The target is a SnoaL-like domain-containing protein from Gammaproteobacteria. Its binding site spans several strands, the neighboring helices and a largely nonpolar loop, and the binder is a 92-residue minibinder.

Target sequence, which may be one domain of the protein: MSEPVHIDLVEAYICAYNDFDIAAMLALLDQDIIFENESNGEITASAQGKAAFEQLAVKAAAIFESRQQTLTELALEENAATAHIQYQARLAVDLPNGLKAQDTLELEGKTLFRFENNKITYIKDVS

Starting binder: EEIYTLSEAERALKKLEKKEYPYLNQEVGNRQIVEYVKENGGEITPQQILQLFFKMFGPLQAMLDMLTDFLELLEEEQEEDDRRNGRHHHHR

Structure prediction before any mutation:
Amino acid sequence: MSEPVHIDLVEAYICAYNDFDIAAMLALLDQDIIFENESNGEITASAQGKAAFEQLAVKAAAIFESRQQTLTELALEENAATAHIQYQARLAVDLPNGLKAQDTLELEGKTLFRFENNKITYIKDVS
Amino acid sequence: EEIYTLSEAERALKKLEKKEYPYLNQEVGNRQIVEYVKENGGEITPQQILQLFFKMFGPLQAMLDMLTDFLELLEEEQEEDDRRNGRHHHHR
């Protein structure tokens, strides 16, 4: 019975992310949300709590002129989901050494979600 | 268009260790950078560094801060290498 709610949460999170809607993203999260980033099998970044997540989300939104997560596959488990994501973004600012604001970034990866009480309690970006 | 060597990257990363970047596991990130450069023939460009940082840390502001500092240190190390080898860099 929880699967439709979990699908809605994942889609709402991705939609809010793509819209730069930080308040909408935060509304989906548990107060004690845990965020992690994993690269090449190692945890490379982490934050705990909604306040820390908000800081990350606000600052991340400022980096980009445009960003888009495209959901290509969603696998559901009892209280978890794995979203397969194609990520595209364009920088809002020039960086040193010839990097330009118009440069695009493309990544493929997964986002692992956990849920409790109709809220997202865990997000891990994996690439 | 700039190309940096493994030794320039390693020296830049050593200097970067003196700063802290919130939420990032810098030690893991530094190791992955060195491994990438080794696998990339001992060279790396600014575009490759940008892609690598996004992959390693995601689009975090601390990632952008670390990336900016790293790129600046790389330029300094390359200027040091060019001076040692007698090469003259043209300033903008």

All structures and shifts in binding described here are computed predictions, not experimental observations. Each round applies one or more changes to the template, the best binder so far.

## Round 1: Pro46Ala + Gln51Ile

In binder helix 3, Pro46 rests against target Asn97 and Leu99, while Gln51 grazes target residues Thr104 to Glu106. Pro46Ala + Gln51Ile leaves predicted affinity about the same, and the template stays. Ala46 keeps only the Leu99 contact, and Ile51 brushes target Leu107, suggesting that neither original side chain is essential.

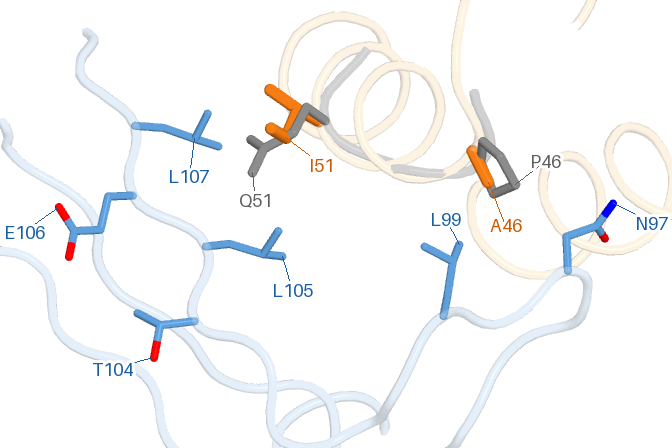
Pro46Ala + Gln51Ile, with old side chains in gray, new ones in orange, and target Asn97, Leu99 and Thr104 to Leu107 in blue. These views use one predicted model apiece and draw its polar contacts as dashes; the description keeps to bonds found in a majority of the models.

## Round 2: Leu60Arg

Leu60Arg replaces a binder loop residue that lies against target Leu56. Predicted affinity rises, and the variant becomes the template. Arg60 contacts target Phe35 and forms a salt bridge with target Asp125. Arginine probably suits this spot because its long stem can cover an aromatic ring while its positive tip reaches a carboxylate.

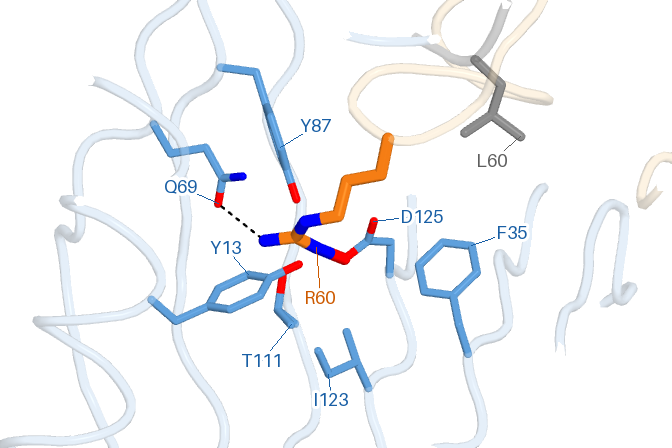
Leu60Arg, with the old binder laid onto the new pose, near target Tyr13, Phe35 and Asp125.

## Round 3: Glu72Ile

Glu72Ile alters a residue in binder helix 4 that only skims target Pro96. Predicted affinity holds steady, so the change is not kept. Ile72 sits more fully against the proline ring, but this small nonpolar contact appears to add little by itself.

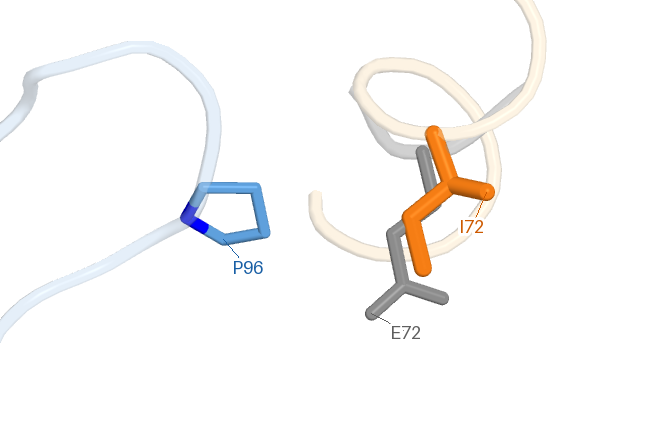
Glu72Ile beside target Pro96.

## Round 4: Phe57Tyr + Glu72Ile

Binder Phe57, at the end of helix 3, leans on target Thr44, and binder Glu72 still skims target Pro96. Phe57Tyr + Glu72Ile is predicted to stabilize the complex, and both changes enter the template. Tyr57 stays on Thr44, Ile72 meets Pro96, and binder Gln47 gains a hydrogen bond to the backbone of target Thr104. Because Glu72Ile alone is neutral, the gain probably comes from the tyrosine or from the pairing, although Tyr57's own contacts do not explain it.

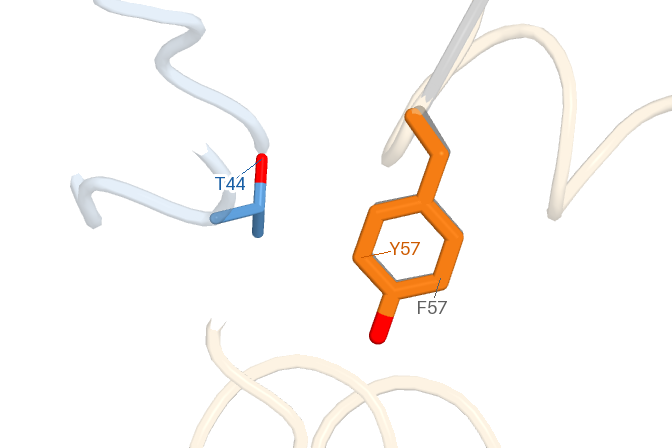
Phe57Tyr beside target Thr44.

## Round 5: Lys55Arg + Ala62Val

Binder Lys55, in helix 3, hydrogen-bonds to target Asn37, Ser39, Asn40 and Ser127 and lies along target Leu107. Binder Ala62, in the following loop, touches target Lys59. With Lys55Arg + Ala62Val, predicted affinity falls and the pair is dropped. Arg55 has only a bond from its backbone to Ser127, while Val62 shifts to target Ile63. The broader arginine tip may fit poorly among lysine's polar partners, though the valine could also contribute.

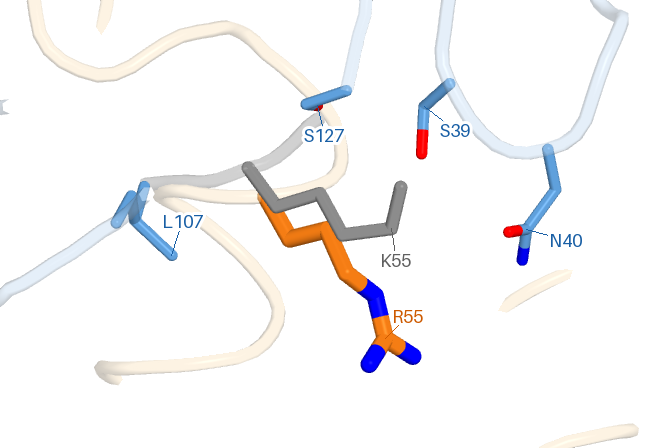
Lys55Arg among target Ser39, Asn40, Leu107 and Ser127.

## Round 6: Tyr4Asp + Tyr23Ile

Tyr4Asp + Tyr23Ile replaces two binder loop tyrosines. Tyr4 hydrogen-bonds to target Asn97. Tyr23 pairs backbones with target Ser46, covers target Ala47, Ala52 and Leu56, and hydrogen-bonds to target Gln55. Predicted affinity falls sharply, and the template stands. Asp4 makes no lasting contact, while Ile23 retains Ser46 and Leu56 but loses the other partners. Isoleucine likely cannot span the gap from strand to helix as tyrosine does, but either change may carry the cost.

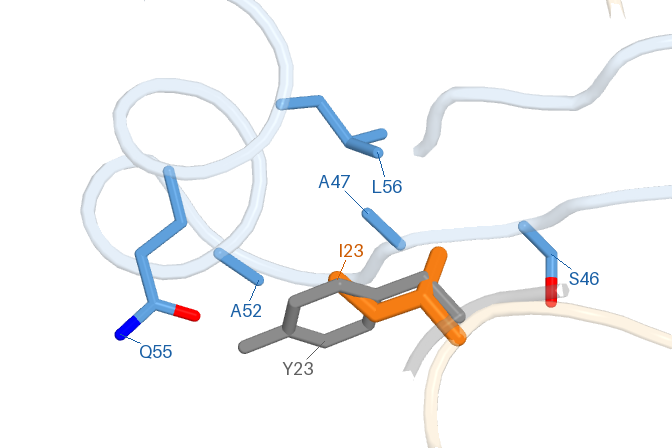
Tyr23Ile near target Ser46, Ala47, Ala52, Gln55 and Leu56.

## Round 7: Arg31Ala + Leu64His

Binder Arg31, in helix 2, forms a salt bridge with target Glu42, and binder Leu64, in helix 4, contacts target Ile63. Arg31Ala + Leu64His has little effect on predicted affinity and is set aside. His64 still meets Ile63, but the salt bridge disappears, as does binder Gln32's hydrogen bond to Glu42. These links seem dispensable, perhaps because water can replace them.

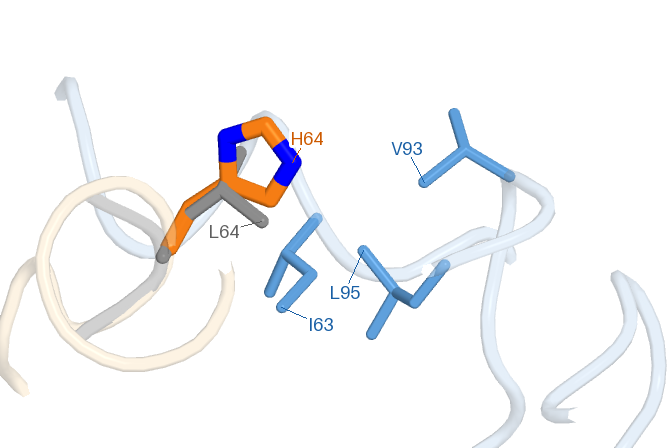
Leu64His near target Ile63, Val93 and Leu95.

## Round 8: Phe54Tyr + Met56Ser

In binder helix 3, Phe54 occupies a hydrophobic pocket formed by target Phe64, Tyr87, Ala89, Leu105 and Leu107. Binder Met56 rests on target Thr44 and bonds through its backbone to that residue and target Asn37. Phe54Tyr + Met56Ser is predicted to destabilize the complex greatly and is rejected. Tyr54 loses Tyr87, while Ser56 keeps methionine's partners, so the contacts do not account for so large a drop. The loss of methionine's nonpolar bulk is one possible cause.

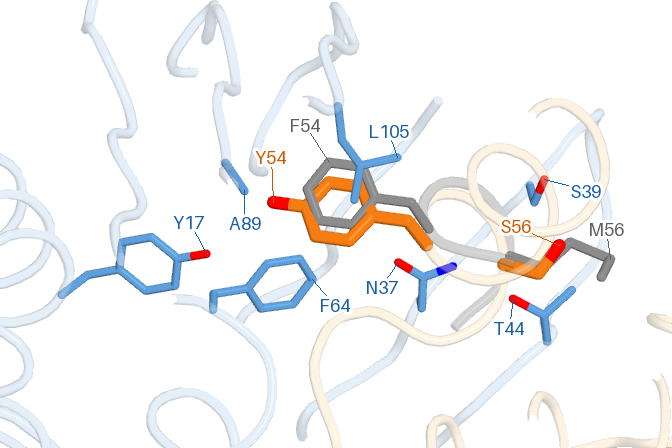
Phe54Tyr + Met56Ser with target residues including Asn37, Thr44, Phe64 and Leu105.

## Round 9: Leu24Phe

Leu24Phe enlarges a binder loop residue in glancing contact with target Thr44 and Ala45. Predicted affinity is essentially unchanged, and the template keeps leucine. Phe24 settles on Thr44 as binder Tyr57 leaves it, so one ring may simply substitute for another.

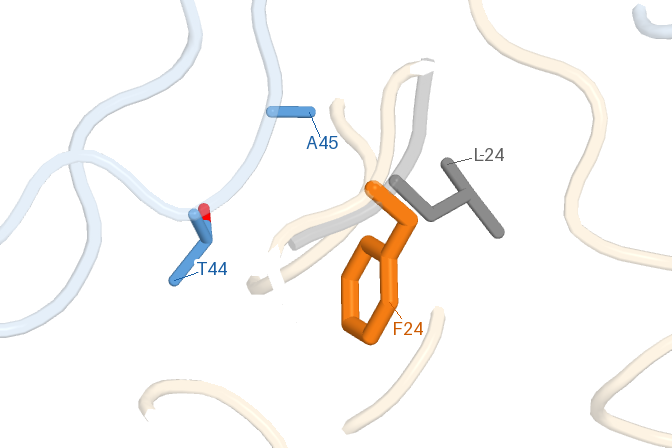
Leu24Phe beside target Thr44 and Ala45.

## Round 10: Phe54Tyr + Gln61Ala

Binder Phe54 fills the hydrophobic pocket, and binder Gln61, in the loop after helix 3, lies against target Phe35 and Ala45. Predicted affinity rises with Phe54Tyr + Gln61Ala, which becomes the template. Tyr54 keeps all the pocket contacts, whereas Ala61 only brushes the target. Removing a polar side chain from a nonpolar surface may help, though neither change is tested alone. Tyrosine can evidently fit at position 54, which points to Met56Ser as the likelier liability in round 8.

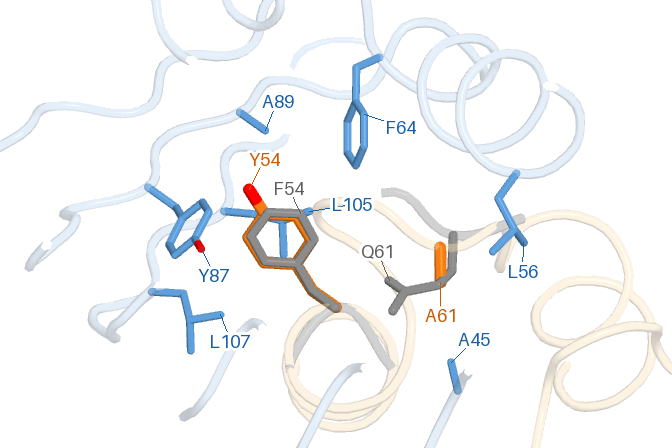
Phe54Tyr + Gln61Ala with target residues including Ala45, Leu56, Phe64, Tyr87 and Leu105.

## Round 11: Tyr54His

Tyr54His exchanges the binder ring that spans the pocket from target Phe64 to Leu107. The change is predicted to destabilize the complex, so tyrosine stays. His54 holds target Leu105 and Leu107 but no longer reaches Phe64, Tyr87 or Ala89. The smaller, more polar ring probably leaves this hydrophobic space underfilled.

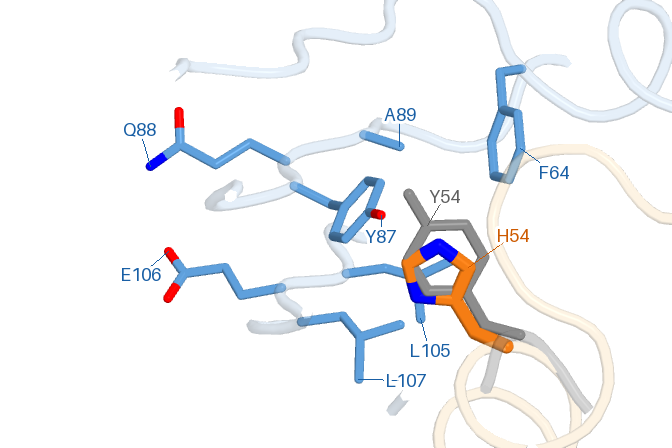
Tyr54His among target Phe64, Tyr87, Ala89, Leu105 and Leu107.

## Round 12: Tyr54Val + Pro59Gln

Tyr54Val + Pro59Gln alters both the pocket residue and a binder loop proline that contacts target Tyr87 and bonds through its backbone to target Tyr17. Predicted affinity falls, and neither change is retained. Val54 reaches only target Tyr87 and Leu105, while Gln59 keeps proline's partners and adds a hydrogen bond to target Gln69. Poorer pocket filling, possibly with a more flexible loop, seems to outweigh that bond.

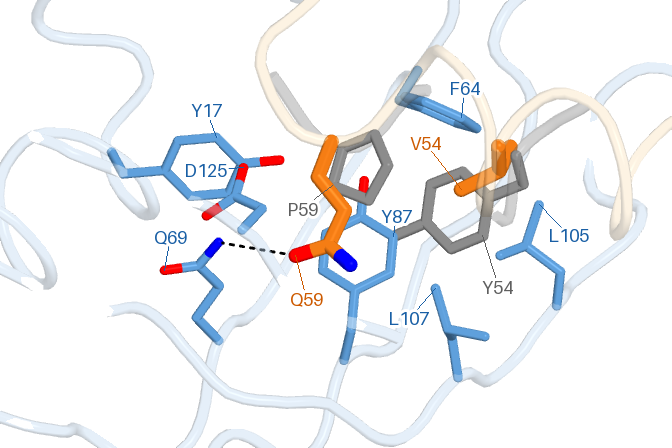
Tyr54Val + Pro59Gln near target Tyr17, Phe64, Gln69, Tyr87 and Leu105.

## Round 13: Tyr23Asn + Leu50Phe

Binder Tyr23 bridges the target strand at Ser46 and the target helix at Gln55. Binder Leu50, in helix 3, nestles among target Leu91, Leu99 and Leu105. Tyr23Asn + Leu50Phe is predicted to destabilize the complex and is discarded. Asn23 bonds to the Ser46 backbone but loses target Ala47, Ala52 and Gln55, while Phe50 adds target Phe64. The echo of round 6 implicates the missing tyrosine, although crowding by Phe50 remains possible.

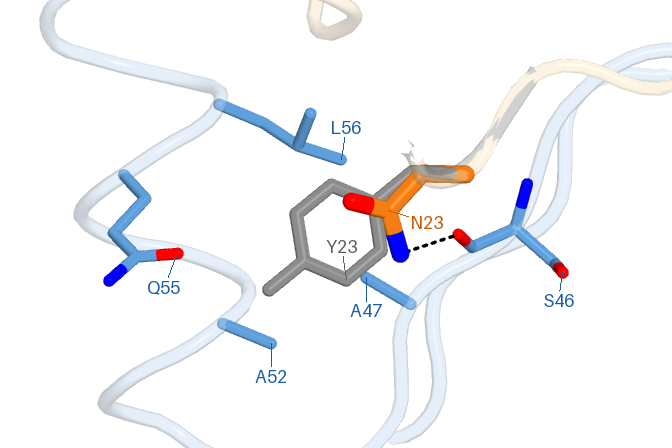
Tyr23Asn near target Ser46, Ala47, Ala52, Gln55 and Leu56.

## Round 14: Tyr57Pro + Ala61Ser

Binder Tyr57 rests on target Thr44, and binder Ala61 lightly touches target Phe35, Ala45, Leu56 and Ala60. Under Tyr57Pro + Ala61Ser, predicted affinity falls steeply and the template is kept. Pro57 contacts target Tyr87 instead, Ser61 meets target Ala60, and binder Gln51, Lys55 and Pro59 lose hydrogen bonds to the target. Proline restricts the backbone and lacks an amide hydrogen, so it may distort the end of helix 3. The serine's share is unresolved.

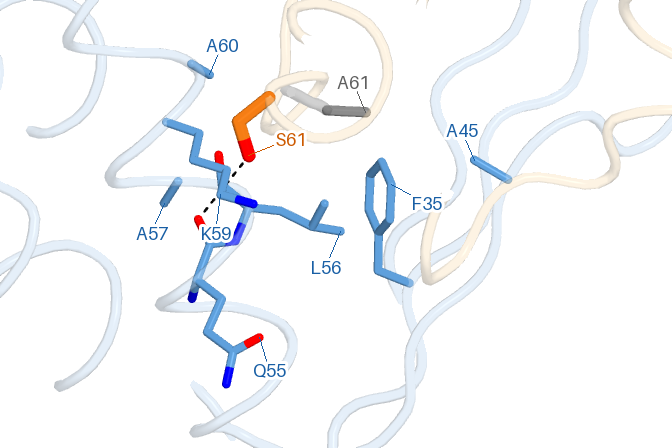
Ala61Ser near target Phe35, Ala45, Leu56 and Ala60.

## Round 15: Leu71Met

Leu71Met changes a residue in binder helix 4 that lies against target Pro96 and Asn97, with its backbone bonded to the latter. Predicted affinity hardly moves, and leucine remains. Met71 preserves these contacts and reaches target Leu99, but binder Ile72 leaves Pro96, plausibly an even trade.

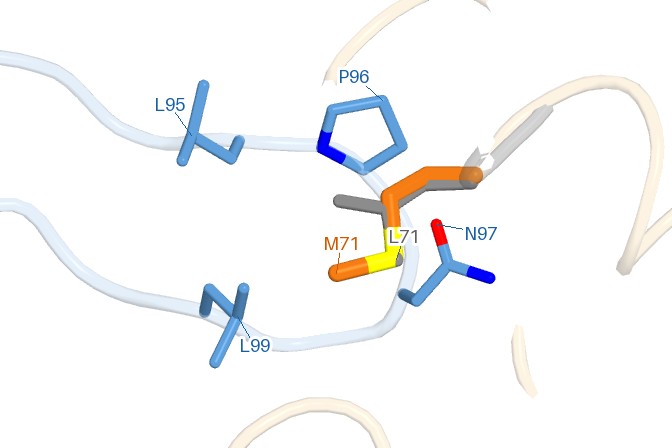
Leu71Met beside target Leu95, Pro96, Asn97 and Leu99.

## Round 16: Gln32Leu + Tyr54Phe

Binder Gln32, in helix 2, hydrogen-bonds to target Ser39 and Glu42 and touches target Asn40, while binder Tyr54 occupies the pocket. Predicted affinity falls with Gln32Leu + Tyr54Phe, and the pair is not adopted. Leu32 makes only faint contact, and Phe54 keeps the pocket apart from target Ala89. Since phenylalanine serves in earlier templates, leucine's inability to form side-chain hydrogen bonds is a likely cause, though both changes may matter.

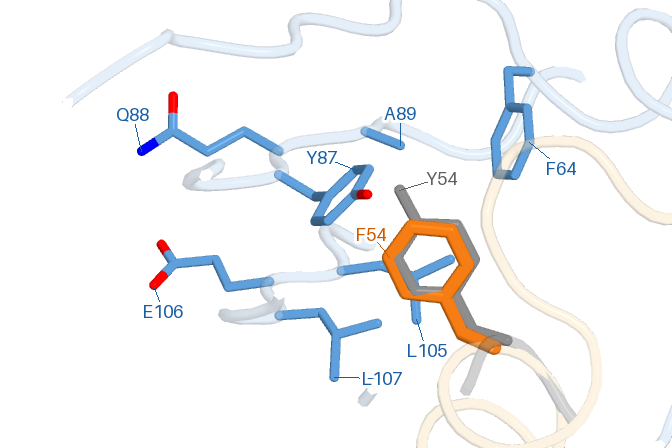
Tyr54Phe among target Phe64, Tyr87, Ala89, Leu105 and Leu107.

## Round 17: Tyr4Trp + Leu24His

Binder Tyr4 hydrogen-bonds to target Asn97, and binder Leu24 grazes target Thr44 and Ala45. Tyr4Trp + Leu24His leaves predicted affinity roughly level, so the template stays. Trp4 lies against Asn97 without the hydrogen bond, and His24 remains peripheral. That bond thus seems optional, hinting that position 23 matters more in round 6.

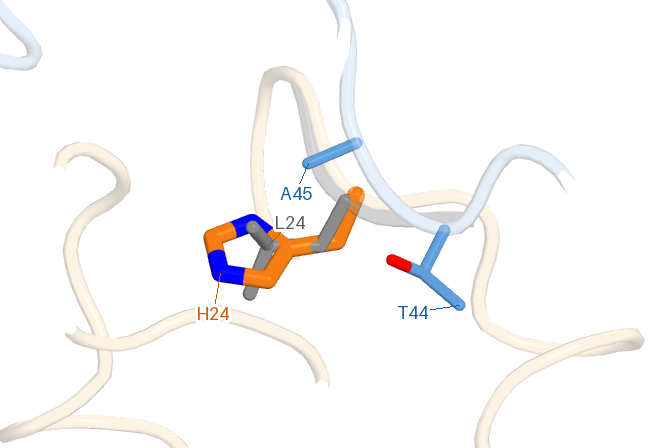
Leu24His beside target Thr44 and Ala45.

## Round 18: Leu24Lys + Val28Leu

Binder Leu24 skims target Thr44 and Ala45, and binder Val28, in helix 2, contacts target Glu42. Leu24Lys + Val28Leu is predicted to destabilize the complex severely and is not carried forward. Lys24 brushes Thr44 and Leu28 stays on Glu42, but binder Tyr23 loses target Ala47, Ala52 and its hydrogen bond to target Gln55. Either the new charge or the extra bulk may displace the tyrosine's loop.

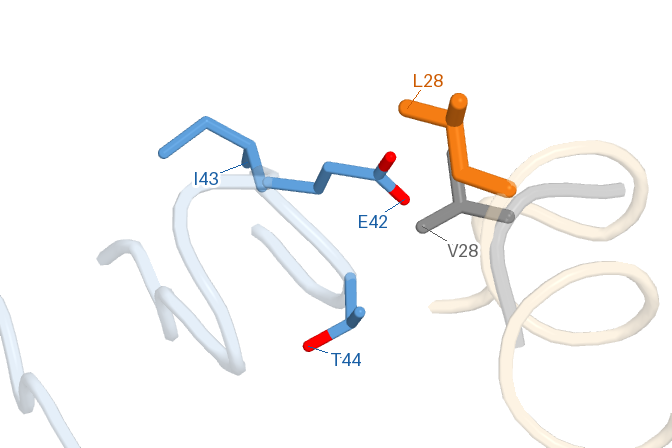
Val28Leu beside target Glu42, Ile43 and Thr44.

## The best design and what the predictions favor

The best design is the round 10 template, Phe54Tyr + Phe57Tyr + Leu60Arg + Gln61Ala + Glu72Ile, whose predicted affinity is far above that of the starting binder.

Final binder: EEIYTLSEAERALKKLEKKEYPYLNQEVGNRQIVEYVKENGGEITPQQILQLFYKMYGPRAAMLDMLTDFLILLEEEQEEDDRRNGRHHHHR

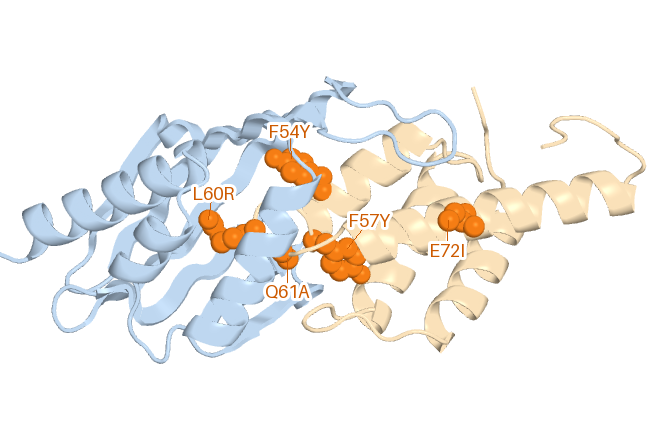
The final complex, with the target in pale blue, the binder in pale orange and side chains that differ from the start as orange spheres.

The predictions favor a large aromatic residue at binder position 54, filling the pocket around target Phe64, Tyr87 and Leu105. They also favor arginine at binder position 60, which in the final model pairs with target Asp125, hydrogen-bonds to target Tyr13 and lies against target Phe35 and Phe53.

Paired changes suggest, less directly, keeping binder Tyr23 between the target's strand and helix, binder Gln32 and Lys55 at the polar patch around target Ser39, and methionine at binder position 56. Tyrosine at binder position 57 and alanine at 61 both accompany predicted gains, while binder positions 31, 46, 51, 64, 71 and 72 tolerate the substitutions tried.

The predictions disfavor smaller side chains in the pocket and, with the same caution about pairs, proline at binder position 57, the loss of polar links around target Ser39, and nearby changes that pull binder Tyr23 from its partners.